Engineer: The target is a pentapeptide repeat-containing protein from Hyphomicrobiales, whose sequence is MAPFFLGNTFLPAFREANLEGADFSHCNVKTSDFSRANLALATFFGSAIDAAVFDGADLTGTIFEGASAFGYVFGKGELPPR
The starting binder is an antibody Fv, with H: marking its heavy chain, L: its light chain, and residues counted straight along each chain: VH: QVQLQQSGAELVKPGASVKLSCKASGYTGPFYYIYWVKQRPGQGLEWIGEIYPANGGTNFNEKFKSKATLTVDKSSSTAYMQLSSLTSEDSAVYYCTRGVFFLYWGQGTLVTVSA VL: DIQMTQSPASLSVSVGETVTITCRASENVRNFVAWYQQKQGKSPQLLVYAANKLDDGVPSRFSGSGSGTQYSLKINSLQSEDFGSYYCQHESKNYYTFGGGTKLEIK

The two are predicted to dock like this:
């Protein structure tokens, strides 16, 4: 069952976590560390991802459209660096 | 609306290098990858590699690691691919694309390697 | 390496017919499959992503389906503008593999 985190503020570390299909919609995940996490099919629609880290993460099929970082709103087909 | 304009056709000799360009317009932010794809005449598509312009990070298909070099010029919104040590196997159309699922495609650049 | 085996390699059909093109993956690719159309002399264009989601502006006569190792693109009631080549594509962890293509020709 995929994790569901809608609207919550979370602790900053998800290193190597299995978050496949996780719903981070409208969450505040600023400064969160998703290094090497499995985020395949997860969504960050409407979330705040300022300074969040995705190094080595699996972002296959992950949705960032509508997420924001430092005042910028991600458009279709956009991703943070991995 | 993102548009990708690629440089013109190249006719080059074996052993030479060529540098292809891909200029983006309609840009709205820095959070995207540029991908490069090869298509030989009458054949399918091959992914070459990707670059993240904001930090210059690259990742390559192993087949192309020693063939292709990817760079960006952020001030002109232009990505580049240099192909080295050209052979007839490098004769192809080369596309740049932008966004996940190769959402936006340039028009392609024909490279012909001929003695 | 994941291989995408696309069939048929070519197909002659008439306007109005229904066409199905298939891709078989060498291992489970969990719906990370896209389909592209390439008209002669043009660049490829995205039709379907995530196995079954139509890109914006793609006519509803196109549909994608499948799971696991088997994926298909279906074109209902073929139109004259649908002739060209079709490619499936798989993505996993920053690696991208295309099928060999299917050339769709007028009968």
């Amino acid at each position: 069952m995929a994790p569901f985190f809608l609207g919550n503020t979370f602790l900053p570390a998800f290193r190597e976590a299995n978050l496949e299909g996780a719903d981070f919609s409208h969450c505040n995940v600023k400064t969160s560390d998703f290094s090497r996490a499995n985020l395949a099919l997860a969504t960050f629609f409407g979330s705040a991802i300022d300074a969040a880290v995705f190094d080595g993460a699996d972002l296959t099929g992950t949705i960032f459209e509508g997420a924001s970082a430092f005042g910028y709103v991600f458009g279709k087909g956009e991703l943070p660096p991995r | 609306q993102v548009q990708l304009q690629q440089s013109g056709a190249e006719l080059v000799k074996p052993g030479a290098s060529v540098k292809l360009s891909c200029k983006a317009s309609g840009y709205t932010g820095p959070f995207y990858y540029i991908y490069w794809v090869k298509q030989r005449p009458g054949q399918g598509l091959e992914w070459i590699g990707e670059i993240y312009p904001a930090n210059g990070g690259t990742n390559f298909n192993e087949k192309f690691k020693s063939k292709a070099t990817l760079t960006v010029d952020k001030s002109s919104s232009t990505a580049y691919m240099q192909l080295s040590s050209l052979t007839s196997e490098d004769s192809a159309v080369y596309y740049c694309t932008r966004g996940v699922f190769f959402l936006y495609w340039g028009q392609g650049t024909l490279v012909t390697v001929s003695a | 390496d994941i291989q995408m085996t696309q069939s048929p390699a070519s197909l002659s059909v008439s306007v109005g017919e229904t066409v199905t093109i298939t891709c078989r993956a060498s291992e489970n690719v969990r719906n990370f499959v896209a389909w592209y159309q390439q008209k002669q002399g043009k660049s490829p264009q995205l039709l379907v992503y995530a196995a079954n989601k139509l890109d914006d502006g793609v006519p509803s006569r196109f549909s994608g389906s499948g799971s696991g190792t088997q994926y298909s693109l279906k074109i209902n009631s073929l139109q004259s503008e649908d002739f060209g080549s079709y490619y499936c594509q798989h993505e996993s962890k920053n690696y991208y593999t295309f099928g060999g293509g299917t050339k769709l020709e007028i009968k």
No one has measured binding here; every structure and every effect we discuss is a structure prediction model's output. The first candidate puts glutamate in place of H:Gly29. Is it predicted to outperform the current lead?

Analyst: H:Gly29, in CDR-H1, only grazes target Tyr72 and Glu78. No, the candidate is predicted to underperform, so the current lead stays. The glutamate does rest against target Tyr72, but its negative charge may be unwelcome near target Glu78.

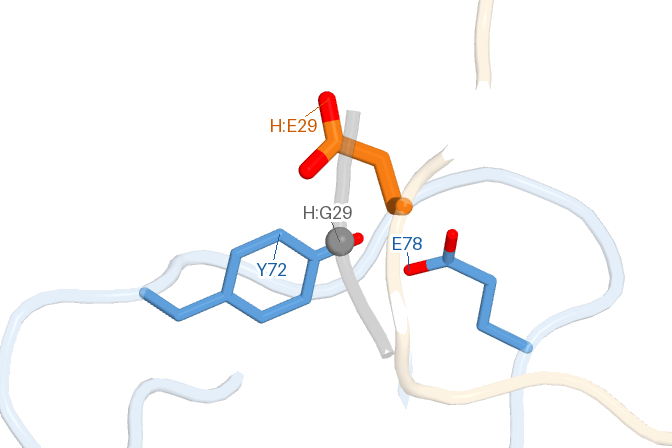
Glutamate in place of H:Gly29, with the old side chain gray, the new one orange, and target Tyr72 and Glu78 blue. Dashes in these pictures mark polar contacts in a single prediction; only those that persist from model to model count as bonds in the text.

Engineer: Next, leucine in place of H:Tyr32. Is predicted binding tighter or looser than the current lead's?

Analyst: H:Tyr32, also in CDR-H1, makes only slight contact with target Leu79. Looser, by prediction, and the lead is unchanged. The leucine gains contact with target Gly77 and Glu78, but nearby H:Tyr33 loses its hydrogen bond to the backbone of target Arg82, and H:Tyr52 loses its contact with target Pro80. Those losses may outweigh the gain.

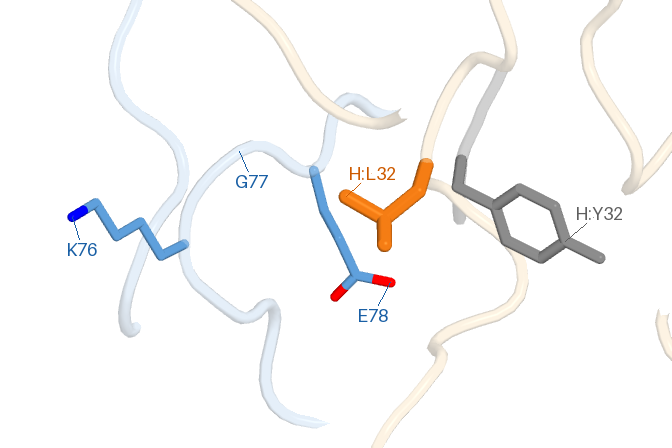
Leucine in place of H:Tyr32, near target Lys76, Gly77 and Glu78.

Engineer: If valine in place of H:Tyr33 were the only difference from the current lead, would predicted binding remain the same?

Analyst: H:Tyr33, in CDR-H1, lies against target Leu79 and Arg82, and its side chain hydrogen-bonds to the backbone of Arg82. No, binding is predicted to drop sharply, and the substitution is not carried forward. The model doesn't place the valine reliably, so its contacts can't be read. Valine is smaller and has neither an aromatic ring nor a hydroxyl, which probably explains much of the loss.

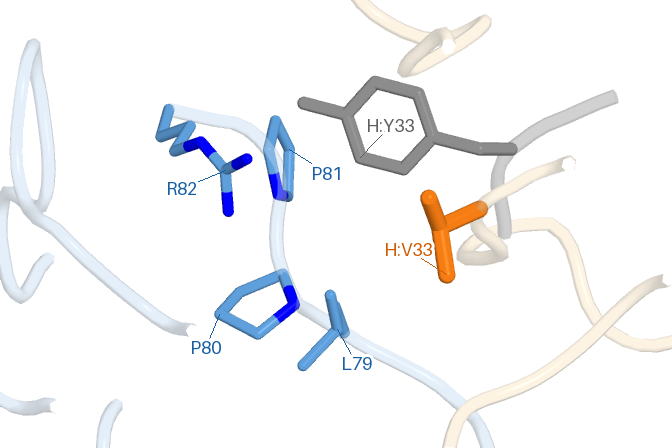
Valine in place of H:Tyr33, near target Leu79, Pro80, Pro81 and Arg82.

Engineer: Would lysine in place of H:Tyr52 hurt how this binder is predicted to stick to the target?

Analyst: H:Tyr52, in CDR-H2, lies against target Pro80 and Pro81, and its side chain hydrogen-bonds to the backbone of target Leu79. Yes, it's predicted to hurt badly, so the lead keeps its tyrosine. The lysine's position is also uncertain. A flexible, charged chain is likely a poor substitute for an aromatic ring beside two prolines.

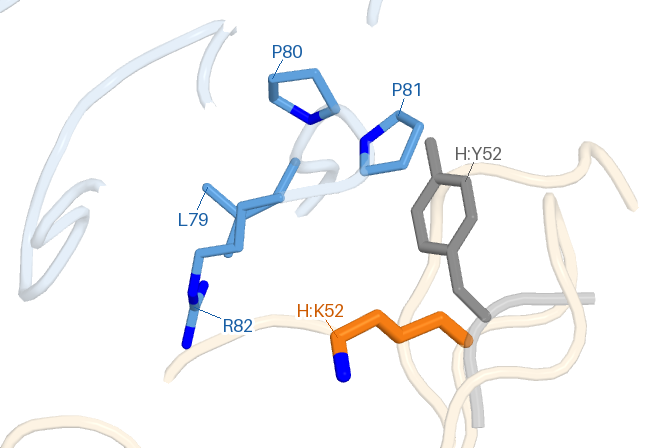
Lysine in place of H:Tyr52, near target Leu79, Pro80, Pro81 and Arg82.

Engineer: Glutamine in place of H:Val100: keep or toss, on predicted binding?

Analyst: H:Val100, in CDR-H3, sits against target Gly77 and Leu79, with a backbone-to-backbone hydrogen bond to Gly77. Keep; binding is predicted to improve, and this becomes the current lead. Glutamine retains all of that, and its side chain adds a hydrogen bond to the backbone of target Thr62. That added polar contact, which valine's side chain cannot make, is the likely reason.

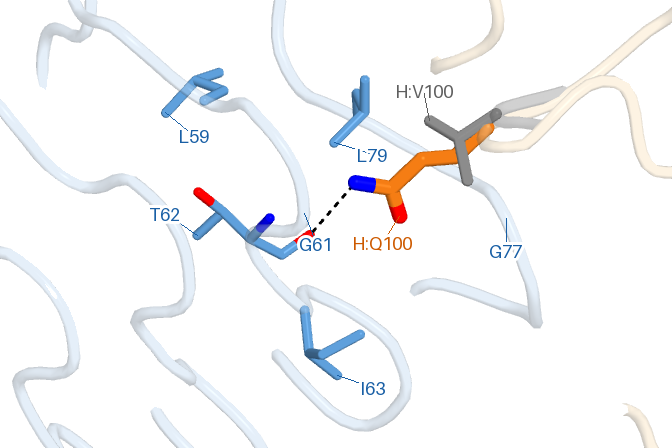
Glutamine in place of H:Val100, near target Leu59, Gly61, Thr62, Ile63, Gly77 and Leu79.

Engineer: Now four substitutions together: valine in place of H:Gly29, lysine in place of H:Gly99, glycine in place of H:Tyr104, and methionine in place of L:Phe32. Keep, cut, or indifferent?

Analyst: The three heavy-chain residues have only marginal contacts, with target Tyr72, Gly77 and Lys76 respectively. L:Phe32, in CDR-L1, lies against target Ala40, Leu41 and Thr60. Cut; predicted binding worsens, and the lead stands. The lysine gains contact with Gly77, and the methionine trades Ala40 for Gly61. Elsewhere, H:Phe31 loses its backbone hydrogen bond to target Leu79, a plausible contributor, but no single substitution can be blamed.

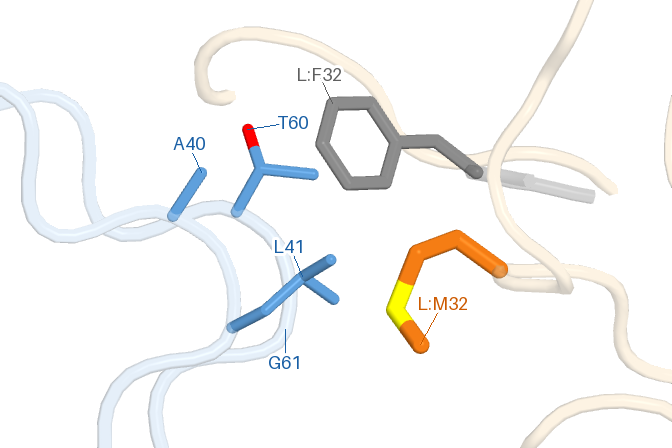
Methionine in place of L:Phe32, near target Ala40, Leu41, Thr60 and Gly61.

Engineer: Does tyrosine in place of H:Phe31 outperform the current lead, by prediction?

Analyst: H:Phe31, in CDR-H1, lies against target Tyr72 and Phe74, and its backbone hydrogen-bonds to that of target Leu79. Yes, it is predicted to outperform, and it becomes the current lead. The tyrosine keeps the same contacts, so they don't explain the gain. It preserves the aromatic ring and adds a polar hydroxyl, which may suit this spot.

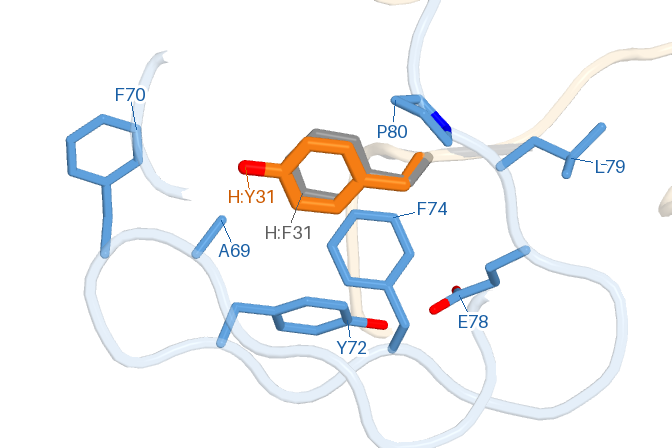
Tyrosine in place of H:Phe31, near target Ala69, Phe70, Tyr72, Phe74, Glu78, Leu79 and Pro80.

Engineer: Another set of four: aspartate in place of H:Tyr33, tryptophan in place of L:Phe32, asparagine in place of L:Asp55, and arginine in place of L:Lys93. Tighter or looser than the current lead?

Analyst: H:Tyr33 and L:Phe32 have the contacts already described. L:Asp55, in CDR-L2, forms a salt bridge with target Lys76; L:Lys93, in CDR-L3, touches target Asp58 and hydrogen-bonds to Thr60 through its backbone. Looser, by prediction, so the lead is unchanged. The new aspartate forms a salt bridge with target Arg82, but the asparagine, lacking a charge, loses the one with Lys76. H:Tyr52 also loses its hydrogen bond to Leu79. These losses may matter, though the set can't be untangled.

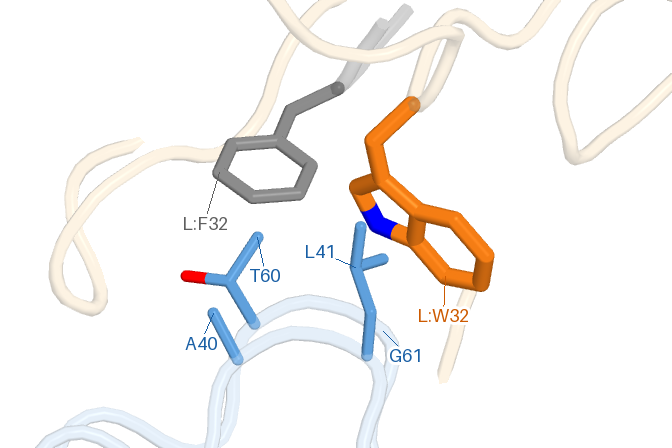
Tryptophan in place of L:Phe32, near target Ala40, Leu41, Thr60 and Gly61.

Engineer: If tyrosine in place of H:Leu103 were the only difference, would predicted binding hold steady?

Analyst: H:Leu103, in CDR-H3, rests on target Lys76. No, it is predicted to decrease, and leucine stays in the lead. Tyrosine still rests on Lys76, and H:Gln100 even gains a side-chain hydrogen bond to the backbone of target Leu59. The contacts don't explain the decline.

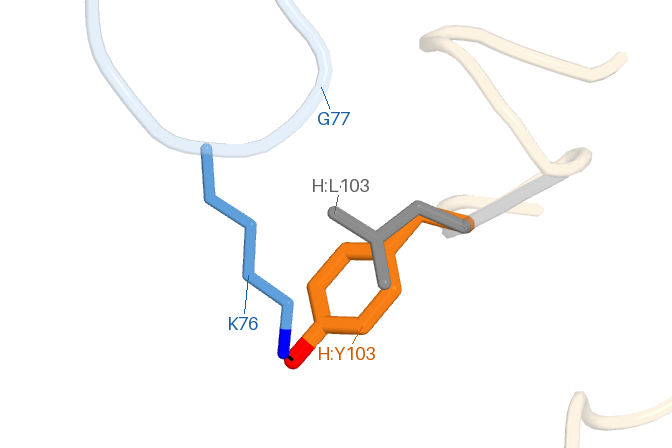
Tyrosine in place of H:Leu103, near target Lys76 and Gly77.

Engineer: Would this combination hurt predicted binding: alanine in place of H:Tyr52, lysine in place of L:Arg30, phenylalanine in place of L:Asn94, and arginine in place of L:Tyr96?

Analyst: H:Tyr52 holds target Leu79, Pro80 and Pro81. L:Arg30 forms a salt bridge with target Glu20, while L:Asn94 and L:Tyr96 hydrogen-bond to target Arg82. Yes, severely, by prediction; none of the four is carried forward. The lysine keeps its salt bridge, but the alanine and phenylalanine make no lasting contact, and the new arginine brings positive charge close to Arg82. Lost aromatic contact and charge repulsion are both plausible causes, but not separable here.

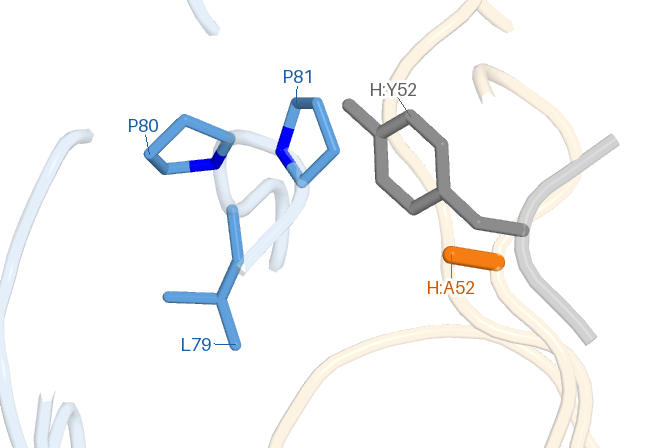
Alanine in place of H:Tyr52, near target Leu79, Pro80 and Pro81.

Engineer: Isoleucine in place of L:Glu91: keep or toss?

Analyst: L:Glu91, in CDR-L3, lies against target Thr60. Toss; predicted binding worsens, and the lead keeps glutamate. Isoleucine makes only faint contact with Thr60. On the heavy chain, H:Glu50 loses its salt bridge with target Arg82, while H:Tyr31 gains contact with Glu78 and Pro81. With such mixed changes, the cause remains unclear.

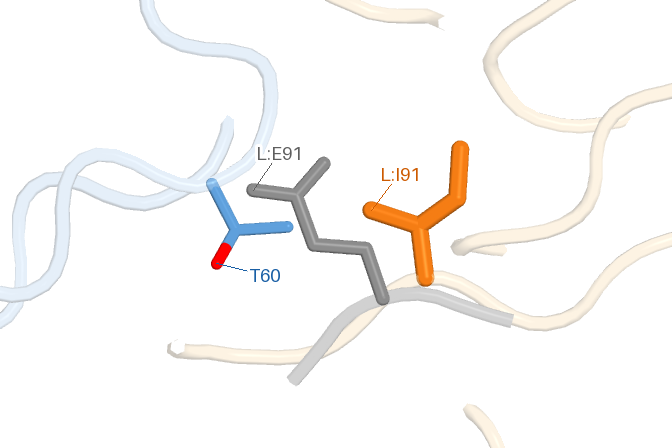
Isoleucine in place of L:Glu91, near target Thr60.

Engineer: Alanine in place of H:Pro53: keep, cut, or indifferent?

Analyst: H:Pro53, in CDR-H2, has no lasting contact with the target. Cut; binding is predicted to worsen greatly, and the lead remains. Alanine makes no lasting contact either. Proline is the more rigid residue, so its loss may disturb the loop that carries H:Tyr52, but the contacts don't prove it.

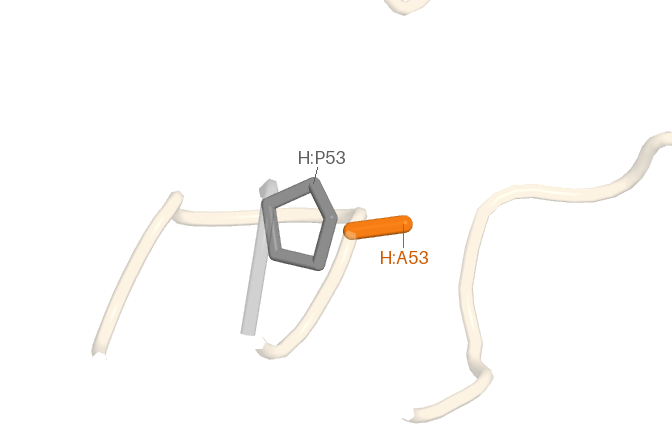
Alanine in place of H:Pro53, with no target residue close enough to be drawn.

Engineer: Four more together: lysine in place of H:Tyr27, tyrosine in place of H:Leu103, alanine in place of L:Phe32, and isoleucine in place of L:Glu91. Does this candidate outperform the current lead?

Analyst: H:Tyr27, in CDR-H1, has no lasting target contact; the other three touch Lys76, the Ala40, Leu41 and Thr60 patch, and Thr60, as before. Yes, it is predicted to outperform, and all four enter the current lead. The lysine reaches target Gly75 and hydrogen-bonds through its side chain to the backbone of Val73. H:Tyr103 adds contact with Gly77, while both light-chain replacements touch only lightly. H:Glu50 again loses its salt bridge with Arg82, so that loss need not be decisive. The lysine's new polar contact may help, but the gain belongs to the set.

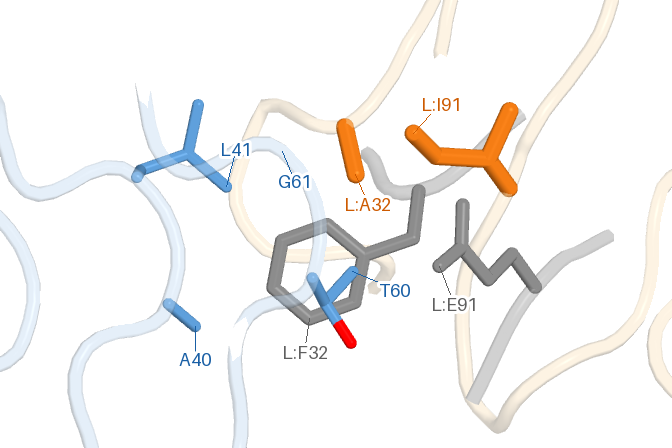
Alanine in place of L:Phe32 and isoleucine in place of L:Glu91, near target Ala40, Leu41, Thr60 and Gly61.

Engineer: Now tyrosine in place of H:Lys27, threonine in place of H:Ile34, glycine in place of H:Tyr52, and leucine in place of H:Tyr103. Tighter or looser?

Analyst: H:Lys27 holds Val73 and Gly75, H:Tyr52 holds Leu79 and Pro81, and H:Tyr103 touches Lys76 and Gly77. H:Ile34 has no lasting target contact. Much looser, by prediction, so the lead is unchanged. The new tyrosine hydrogen-bonds to target Tyr72 and Glu78, but the glycine leaves H:Tyr52's place empty and the leucine touches only Lys76. Losing the ring at position 52 is a likely contributor, not an isolated cause.

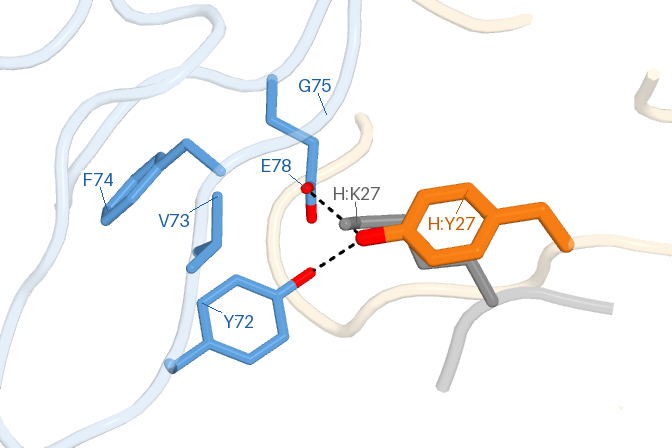
Tyrosine in place of H:Lys27, near target Tyr72, Val73, Phe74, Gly75 and Glu78.

Engineer: If aspartate in place of L:Asn31 were the only difference, would predicted binding remain the same?

Analyst: L:Asn31, in CDR-L1, rests on target Leu41. Yes, about the same, by prediction, and the lead keeps asparagine. Aspartate, similar in size, makes a fainter contact with Leu41, which seems to matter little.

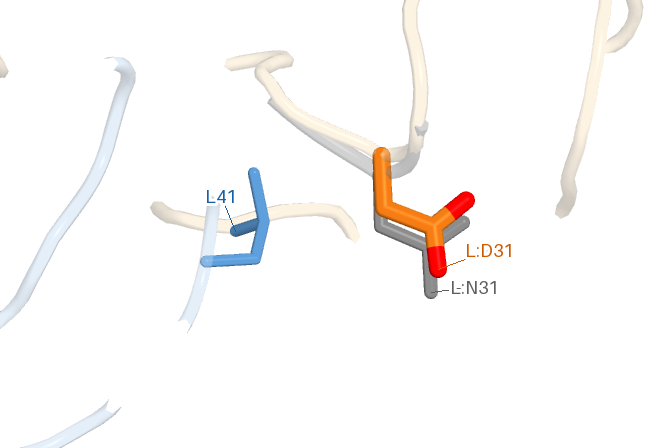
Aspartate in place of L:Asn31, near target Leu41.

Engineer: Which design is the overall best?

Analyst: The one carrying H:Lys27, H:Tyr31, H:Gln100, H:Tyr103, L:Ala32 and L:Ile91, predicted to bind far better than the start: VH: QVQLQQSGAELVKPGASVKLSCKASGKTGPYYYIYWVKQRPGQGLEWIGEIYPANGGTNFNEKFKSKATLTVDKSSSTAYMQLSSLTSEDSAVYYCTRGQFFYYWGQGTLVTVSA VL: DIQMTQSPASLSVSVGETVTITCRASENVRNAVAWYQQKQGKSPQLLVYAANKLDDGVPSRFSGSGSGTQYSLKINSLQSEDFGSYYCQHISKNYYTFGGGTKLEIK

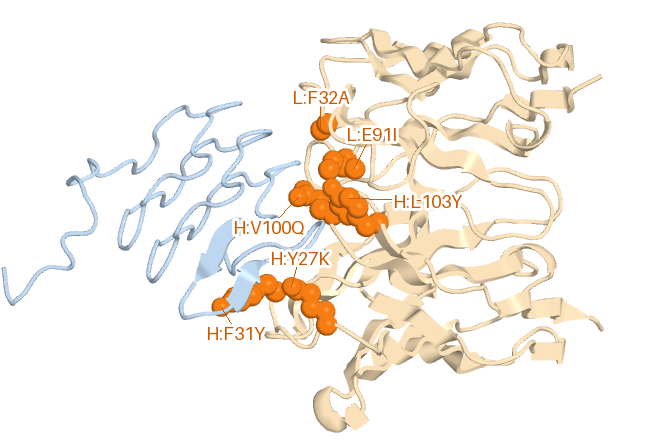
The whole final complex, with the target pale blue, the binder pale orange, and the side chains that differ from the start as orange spheres.

Engineer: What does this target want from a binder?

Analyst: The predictions favor aromatic side chains along the target's 72–81 stretch. H:Tyr52 matters most clearly: lysine there is heavily penalized alone, and alanine and glycine appear in heavily penalized sets. H:Tyr33 also looks hard to replace, and tyrosine is favored over phenylalanine at position 31. At position 100, glutamine is favored for reaching exposed backbone while keeping contact with Gly77 and Leu79. Lysine at position 27 looks promising, but was never isolated.

Charges should complement the target: H:Arg98 pairs with Glu78, L:Asp55 and L:Asp56 with Lys76, and L:Arg30 with Glu20 and Asp58. These pairings are seen in the model, not proven essential. Avoid adding negative charge at H:Gly29, and be wary of positive charge near Arg82. Keep H:Pro53 even though it touches nothing.

Context matters too. Tyrosine at H:103 and isoleucine at L:91 are each unfavorable alone, yet belong to a favored set, so their value depends on their partners. L:Phe32 can give way to alanine within that set, so a large side chain there doesn't seem essential.